# Nanobody substitutions at a helical site on a Yersiniaceae plasmid stabilization protein

The site on this plasmid stabilization system protein from Yersiniaceae posed a problem of mixed chemistry. Its helices and adjoining strand set leucine, isoleucine and phenylalanine among serines, glutamines and charged side chains, so a binder had to cover nonpolar surface without stranding the polar groups nearby. All structures and changes in binding reported here were predicted, not measured.

Target sequence: MSRYKIAREAQDDLFDIQRYSQAHWGKAQSDKYLSELSDLFSLLATHPDMGRPVSFHKDLFRFPHQHHVAYFLTTPAGLIFIAIMHKSRSPADTLSMRLHEPEASYQVMLQD

Starting nanobody sequence: EVQLVESGGGLVQAGGSLRLSCVASGILPVFLELAWYRQPPGNERDWVATIGGGTTNYADSVKGRFTVSRDNAKNTLYLQMNSLEPEDTATYYCWDRIYDIWGQGTLVTVSS

Predicted complex (target, then binder):
Amino acid sequence: MSRYKIAREAQDDLFDIQRYSQAHWGKAQSDKYLSELSDLFSLLATHPDMGRPVSFHKDLFRFPHQHHVAYFLTTPAGLIFIAIMHKSRSPADTLSMRLHEPEASYQVMLQD
Amino acid sequence: EVQLVESGGGLVQAGGSLRLSCVASGILPVFLELAWYRQPPGNERDWVATIGGGTTNYADSVKGRFTVSRDNAKNTLYLQMNSLEPEDTATYYCWDRIYDIWGQGTLVTVSS
């Protein structure tokens, strides 16, 4: 579906997940997990109200999947995944940096 | 930046087999909606096969002979072509529907 995109930093998160999961779980389980994340992203793009709000940003939502939490922005053009973080990590510093200043967040949304 | 690069084309005799590769950079292929197209000499570009969202689809002319697969660890999409016919002679292109990006193509020549 063309209803979501993955920001550069979230693409890096997914490469890290692929390397970790393949090293610790093997190729078959890593491939299965990545396919599940891909299916989840498509599902969220269709039903964005499944996401739970993240309190410091009105367009920022999260949805957990097994070991990770996906963070995404809603925009008129669809979803933008900005982070996929292990559920044990505190998200605040990472999300703040990836959203930039409040004006930078407006720039992302206004480019629609 | 997402880029696609095809390889593996060449000269092969009818009845033979060939495996094409499409290397994606900047994103894991499981998060793309990828397709193979081909352009026979002097003709328009024709759809061959699509892989995305956990499904695969094939043009009727290649069903049973061509198989699409991907390898997340290598960031690569494959097209396995078996029982090749002279009519399969074409430049083969990899394309992603989400980002609308084409590779430069790889030439396959099937001799009788």

Numbering runs sequentially along each chain rather than by an antibody convention. In the starting complex, the binder's first complementarity-determining region (CDR1) lay against the target's helices through Ile27, Leu28, Val30 and Phe31, while Tyr99 in CDR3 met the strand. Binder framework residue Asn72 touched target Asp31 and Leu34, and Asn75 touched target Phe15. Every substitution was made in the binder and compared with the incumbent, the best design up to that point.

## Design 1: G53H

Gly53 in CDR2 made only glancing contact with target Asp39. Predicted binding placed G53H about level with the incumbent. His53 found no lasting partner, and the pose shifted. Binder Ile98 and Tyr99 gained packing against target Ile6, and Tyr99 against Gln11, while binder Ile27, Phe31 and Asn72 lost their respective contacts with target Gln11, Leu37 and Asp31. These changes may have offset one another, and the starting design was retained.

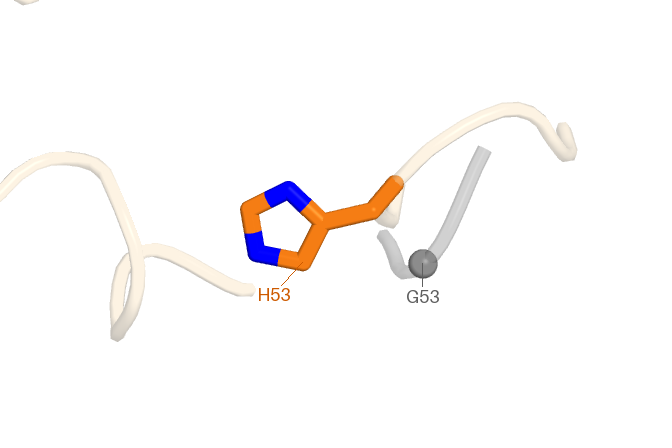
G53H with the old binder laid onto the new pose, the old residue gray and the new side chain orange; target residues, blue in these close-ups, are too distant to appear. Here and below, any dashes link polar atoms that lie close in one sampled model; some don't hold up in repeat predictions, and the text doesn't count them.

## Design 2: E33R

Glu33 in CDR1 grazed target Met1. Introduced into the incumbent, E33R produced no appreciable change in predicted binding. The variant could not be placed reliably on the target, so the effect of the charge reversal on contacts remained unknown. It was not adopted.

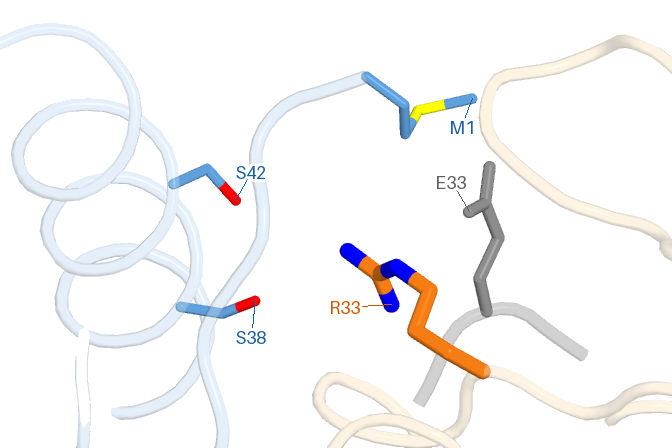
E33R with target Met1, Ser38 and Ser42.

## Design 3: I98L

Ile98 in CDR3 lightly touched target Ser2 and Tyr4. With I98L in place, modelled binding stayed about level. Leu98 brushed target Tyr4 and Lys5 instead. Exchanging two nonpolar isomers probably mattered little at so loose a contact, and isoleucine stayed.

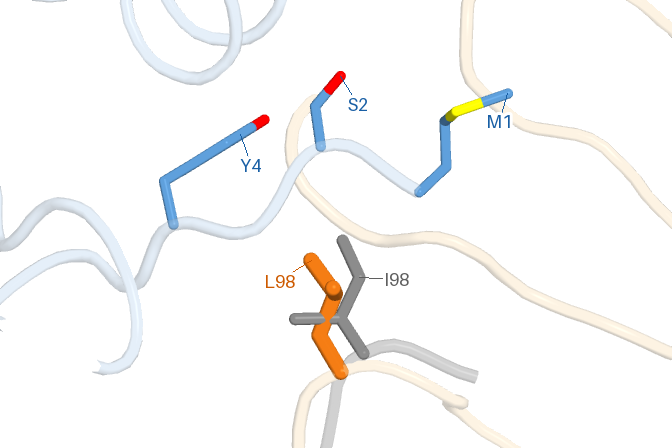
I98L with target Met1, Ser2 and Tyr4.

## Design 4: L34V

Binder Leu34 in CDR1 had no persistent contact with the target. The prediction for L34V was a gain in binding, and this design became the incumbent. Val34 did not reach the target either, but a salt bridge appeared between binder Asp71 and target Lys27. The smaller, β-branched side chain may have acted indirectly by adjusting how the loop sat on the nanobody core.

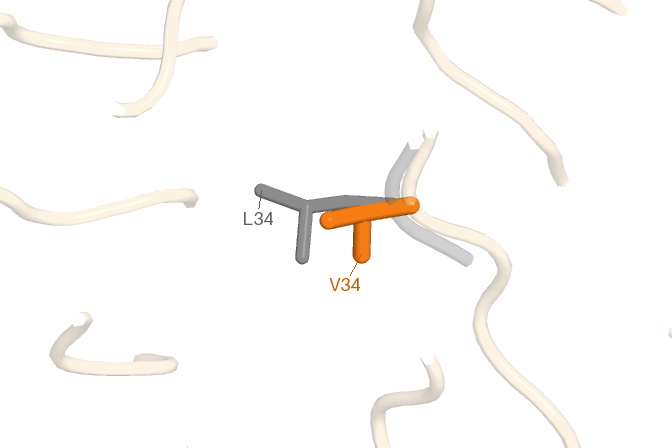
L34V, with no target residue near enough to be drawn.

## Design 5: G54D

Gly54 in CDR2 made no stable contact with the target. G54D registered as roughly neutral for predicted affinity. Asp54 came only marginally into contact with target Ser35, and binder Ile27 lost its packing against target Gln11. The carboxylate apparently found too little to engage in this setting, and the L34V design remained the incumbent.

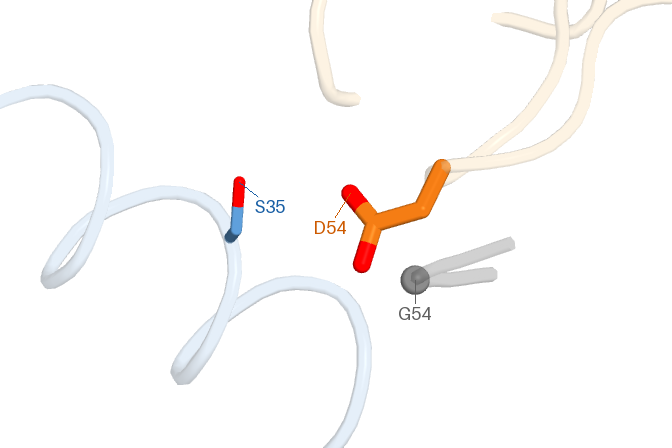
G54D with target Ser35.

## Design 6: G52R

Gly52, also in CDR2, had no regular partner on the target. Following G52R, computed binding was essentially unaltered. Arg52 formed no sustained contact, which suggested that the long, charged side chain was accommodated but unused. The incumbent was unchanged.

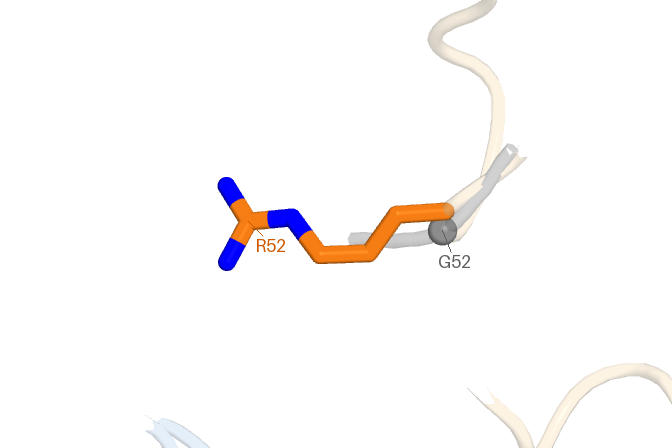
G52R, with no target residue within drawing range.

## Design 7: G26L

Gly26 in CDR1 skimmed target Gln11 and Phe15. Predicted binding placed G26L below the incumbent, and the substitution was discarded. The binder took a different pose, in which Leu26 held no consistent contact. Glycine needs little room and permits backbone angles unfavorable to other residues, and either property may have helped seat the loop.

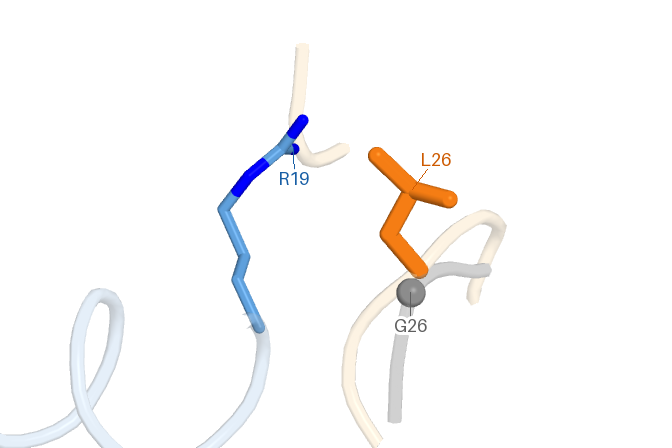
G26L with target Arg19, the old binder laid onto the new pose.

## Design 8: I98L

In the incumbent carrying L34V, Ile98 made light contact with target Tyr4 and Lys5. Introduced here, I98L produced no net change in modelled binding. Leu98 only grazed target Ser2, binder Ile27 lost target Gln11, and binder Tyr99 lost its hydrogen bond to the backbone of target Ile6. The contacts did not explain why these losses cost so little. Ile98 was again kept.

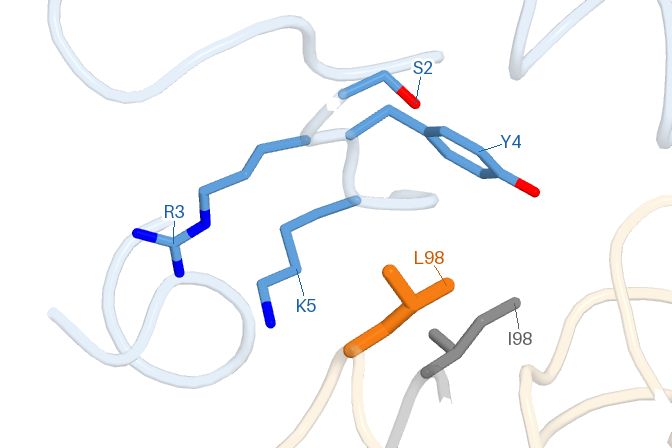
I98L with target Ser2, Arg3, Tyr4 and Lys5.

## Design 9: L28M+F31L+Y99L

Binder Leu28 lay against target Leu14, Phe15, Gln18 and Leu34, and binder Phe31 nestled among target Ile6, Leu14, Leu34, Leu37, Ser38 and Phe41. Binder Tyr99 rested on target Lys5 and hydrogen-bonded to the backbone of Ile6. With L28M+F31L+Y99L in place, predicted binding fell, and the incumbent stood.

The binder adopted another pose, with Met28 just reaching target Gln18, Leu31 disengaged and Leu99 against target Phe15. All three replacements were hydrophobic, so nonpolar character alone appeared insufficient to preserve the fit. The loss could not be assigned to any one of them.

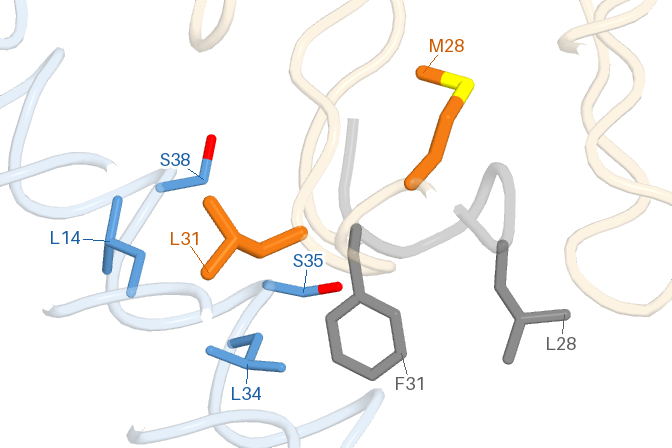
F31L and L28M with target Leu14, Leu34, Ser35 and Ser38, the old binder laid onto the new pose.

## Design 10: V30L

Val30 in CDR1 leaned against target Leu34 and hydrogen-bonded through its backbone to target Ser38. The prediction for V30L was a loss of binding, so valine was retained. Leu30 kept both interactions and added packing against target Ser38, but the salt bridge from binder Asp71 to target Lys27 disappeared. The longer side chain may have nudged the binder enough to trade a distant charge pair for a local contact.

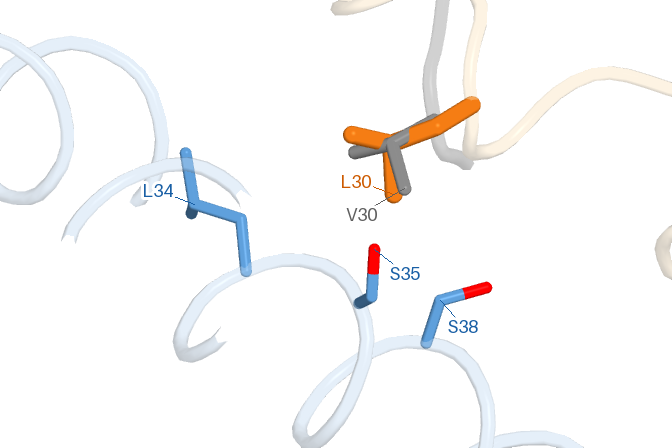
V30L with target Leu34, Ser35 and Ser38.

## Design 11: G26S

The incumbent's Gly26 still sat at the fringe of target Gln11 and Phe15. G26S registered as a loss in predicted affinity and was not kept. The pose differed, and Ser26 had no durable contact. Because small, polar serine and bulky, nonpolar leucine had similar effects, the position probably depended on glycine's backbone freedom or its lack of a side chain.

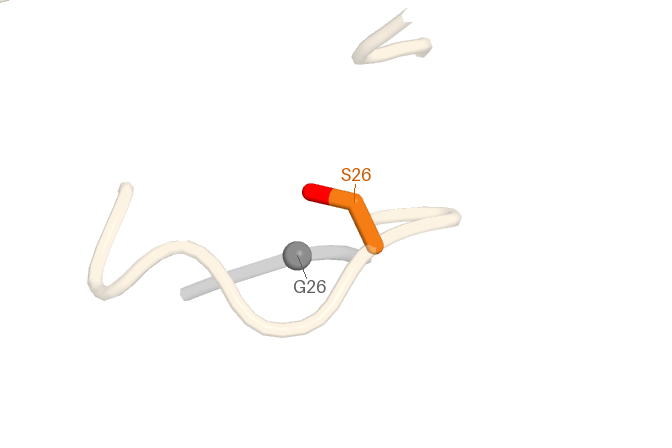
G26S with the old binder laid onto the new pose and no target residue near enough to show.

## Design 12: L28E

Leu28 in CDR1 covered the largely nonpolar patch formed by target Leu14, Phe15, Gln18 and Leu34. Following L28E, computed binding was greatly reduced, and the incumbent held. No dependable pose emerged. A carboxylate on this patch would have to shed water without a countercharge, a likely penalty on top of the lost leucine packing.

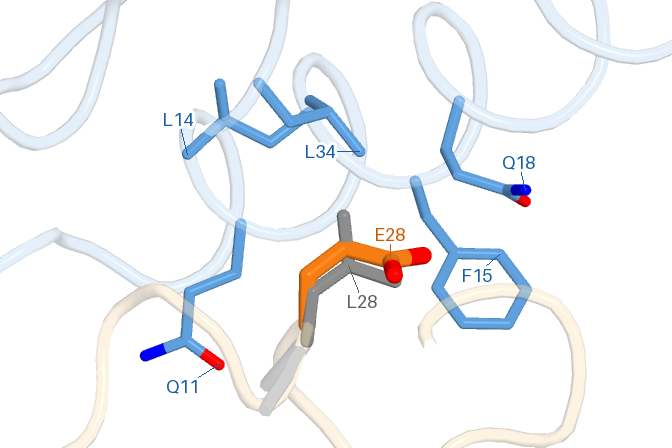
L28E with target Gln11, Leu14, Phe15, Gln18 and Leu34.

## Design 13: F31L

Phe31 in CDR1 occupied the hollow lined by target Ile6, Leu14, Leu34, Leu37, Ser38 and Phe41. Predicted binding placed F31L far below the incumbent, and phenylalanine stayed. The variant's position on the target was uncertain. Leucine is smaller and lacks a flat ring, so it probably could not span the hollow between strand and helices. Leu31 had likewise failed to hold a contact in design 9.

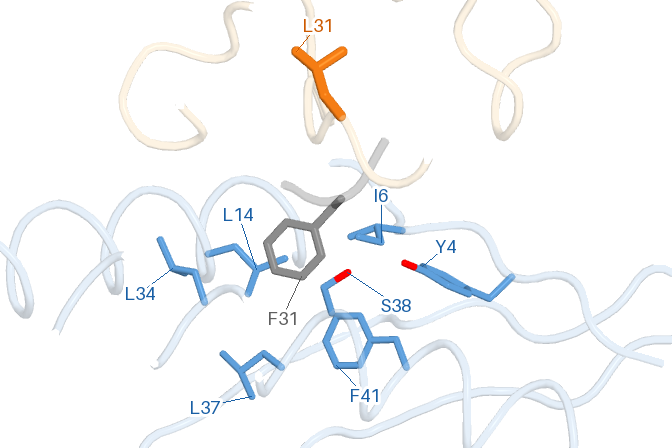
F31L with target Tyr4, Ile6, Leu14, Leu34, Leu37, Ser38 and Phe41, the variant laid onto the earlier design's pose.

## Design 14: L28A

Binder Leu28 bridged target Leu14, Phe15 and Gln18 on one side and target Leu34 on the other. Introduced into the incumbent, L28A produced a large loss in modelled binding and was dropped. Its pose was also unresolved. Alanine added no charge, so the result implicated the missing nonpolar bulk, which glutamate had not replaced either.

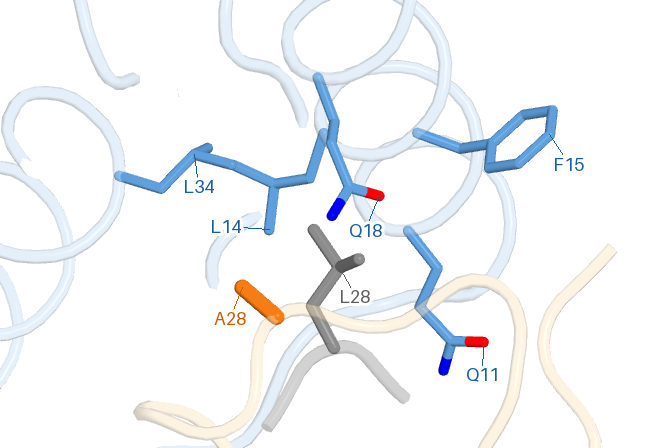
L28A with target Gln11, Leu14, Phe15, Gln18 and Leu34.

## Design 15: Y99H

Tyr99 in CDR3 lay along target Lys5 and hydrogen-bonded to the backbone of target Ile6. With Y99H in place, predicted binding fell, leaving the incumbent unchanged. No trustworthy arrangement of the complex was obtained. Histidine is aromatic and can form hydrogen bonds, but its smaller, more polar ring may have matched neither tyrosine's reach nor its packing surface.

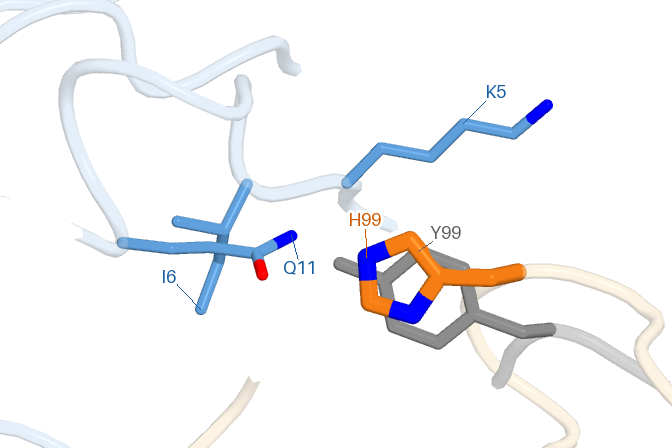
Y99H with target Lys5, Ile6 and Gln11.

## Design 16: G52R+G53S+R97K

Gly52 in CDR2 and Arg97 in CDR3 had no persistent target contacts, and Gly53 merely brushed target Asp39. The prediction for G52R+G53S+R97K was a gain in binding, and all three substitutions passed into the new incumbent.

Ser53 hydrogen-bonded to target Asp39, while Arg52 and Lys97 had no stable partners. A short hydroxyl side chain plausibly suited that carboxylate, which the larger histidine had not engaged in design 1. G52R alone had been neutral, but neither G53S nor R97K was tested singly, so the gain belonged to the combination.

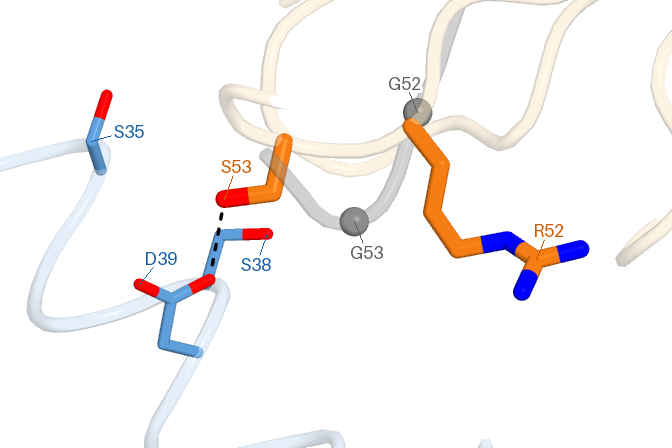
G53S and G52R with target Ser35, Ser38 and Asp39.

## Design 17: V34A+S53G+N57D

Binder Ser53 held the hydrogen bond to target Asp39, whereas Val34 in CDR1 and Asn57 in CDR2 made no lasting target contact. V34A+S53G+N57D registered as a large loss in predicted affinity, and design 16 remained the incumbent. No credible pose was found. Removing the serine hydroxyl, reducing bulk at position 34 and adding negative charge near an acidic part of the target could each have contributed, but their effects were not separable.

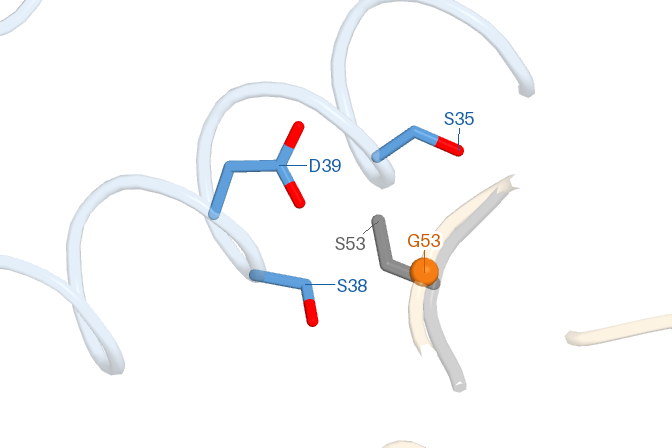
S53G with target Ser35, Ser38 and Asp39, the variant laid onto the earlier design's pose.

## Design 18: G54D

Gly54, now following Arg52 and Ser53 in CDR2, still had no consistent target contact. Following G54D, computed binding was greatly enhanced, and this design became the incumbent. Asp54 hydrogen-bonded to target Ser35, which it had only grazed in design 5. The two backgrounds differed by G52R+G53S+R97K, so the benefit apparently depended on at least one of those substitutions. The altered loop may have held the carboxylate in position to accept the bond.

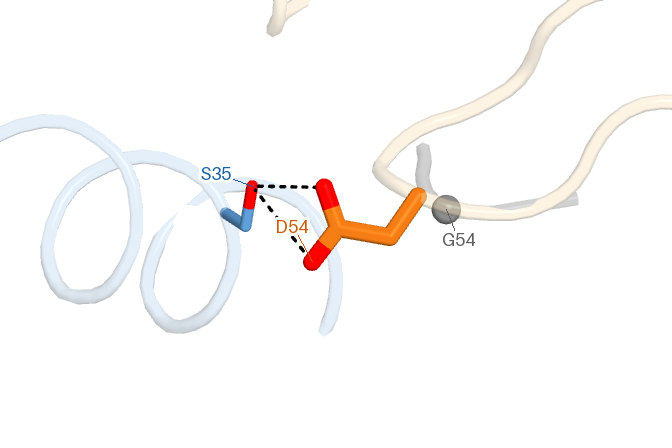
G54D with target Ser35.

## The resulting complex

Design 18 was the best overall. It carried L34V+G52R+G53S+G54D+R97K and was predicted to bind far better than the starting nanobody, with a confidently modelled interface.

Final nanobody sequence: EVQLVESGGGLVQAGGSLRLSCVASGILPVFLEVAWYRQPPGNERDWVATIRSDTTNYADSVKGRFTVSRDNAKNTLYLQMNSLEPEDTATYYCWDKIYDIWGQGTLVTVSS

The nonpolar CDR1 contacts persisted, and CDR2 now formed a polar network beside them. Binder Arg52 hydrogen-bonded to target Tyr4, Ser38 and Ser42, binder Ser53 to target Asp39 and the backbone of Ser35, and binder Asp54 to target Ser35. Target Tyr4 also packed against binder Ile98 and hydrogen-bonded to the backbone of binder Phe31. The Asp71 salt bridge from design 4 was not among the final contacts.

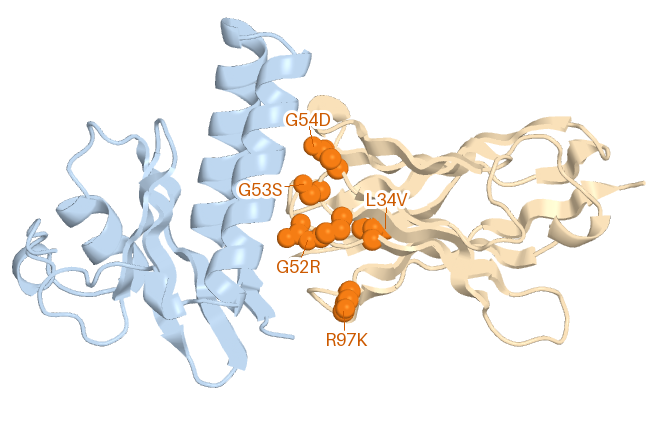
The whole final complex, with the target pale blue, the binder pale orange and side chains that differ from the start as orange spheres.

## What the predictions favored at this site

The predictions favored a closely fitted nonpolar center: phenylalanine at binder position 31 for the hollow between target Ile6, Leu14, Leu34, Leu37 and Phe41, and leucine at 28 for the patch around target Leu14 and Phe15. Around it they preferred glycine at binder position 26, compact valines at 30 and 34, and tyrosine at 99 against the target's strand. The polar rim at target Ser35, Ser38, Asp39 and Ser42 was best met by binder Arg52, Ser53 and Asp54 together, since the arginine and aspartate had each been neutral alone.

Changes to avoid were shrinking binder Phe31, shortening or charging Leu28, replacing Gly26, lengthening Val30 and exchanging Tyr99 for histidine. The substitutions that improved predicted binding left the nonpolar center intact, and the largest gain came with hydrogen bonds along its rim.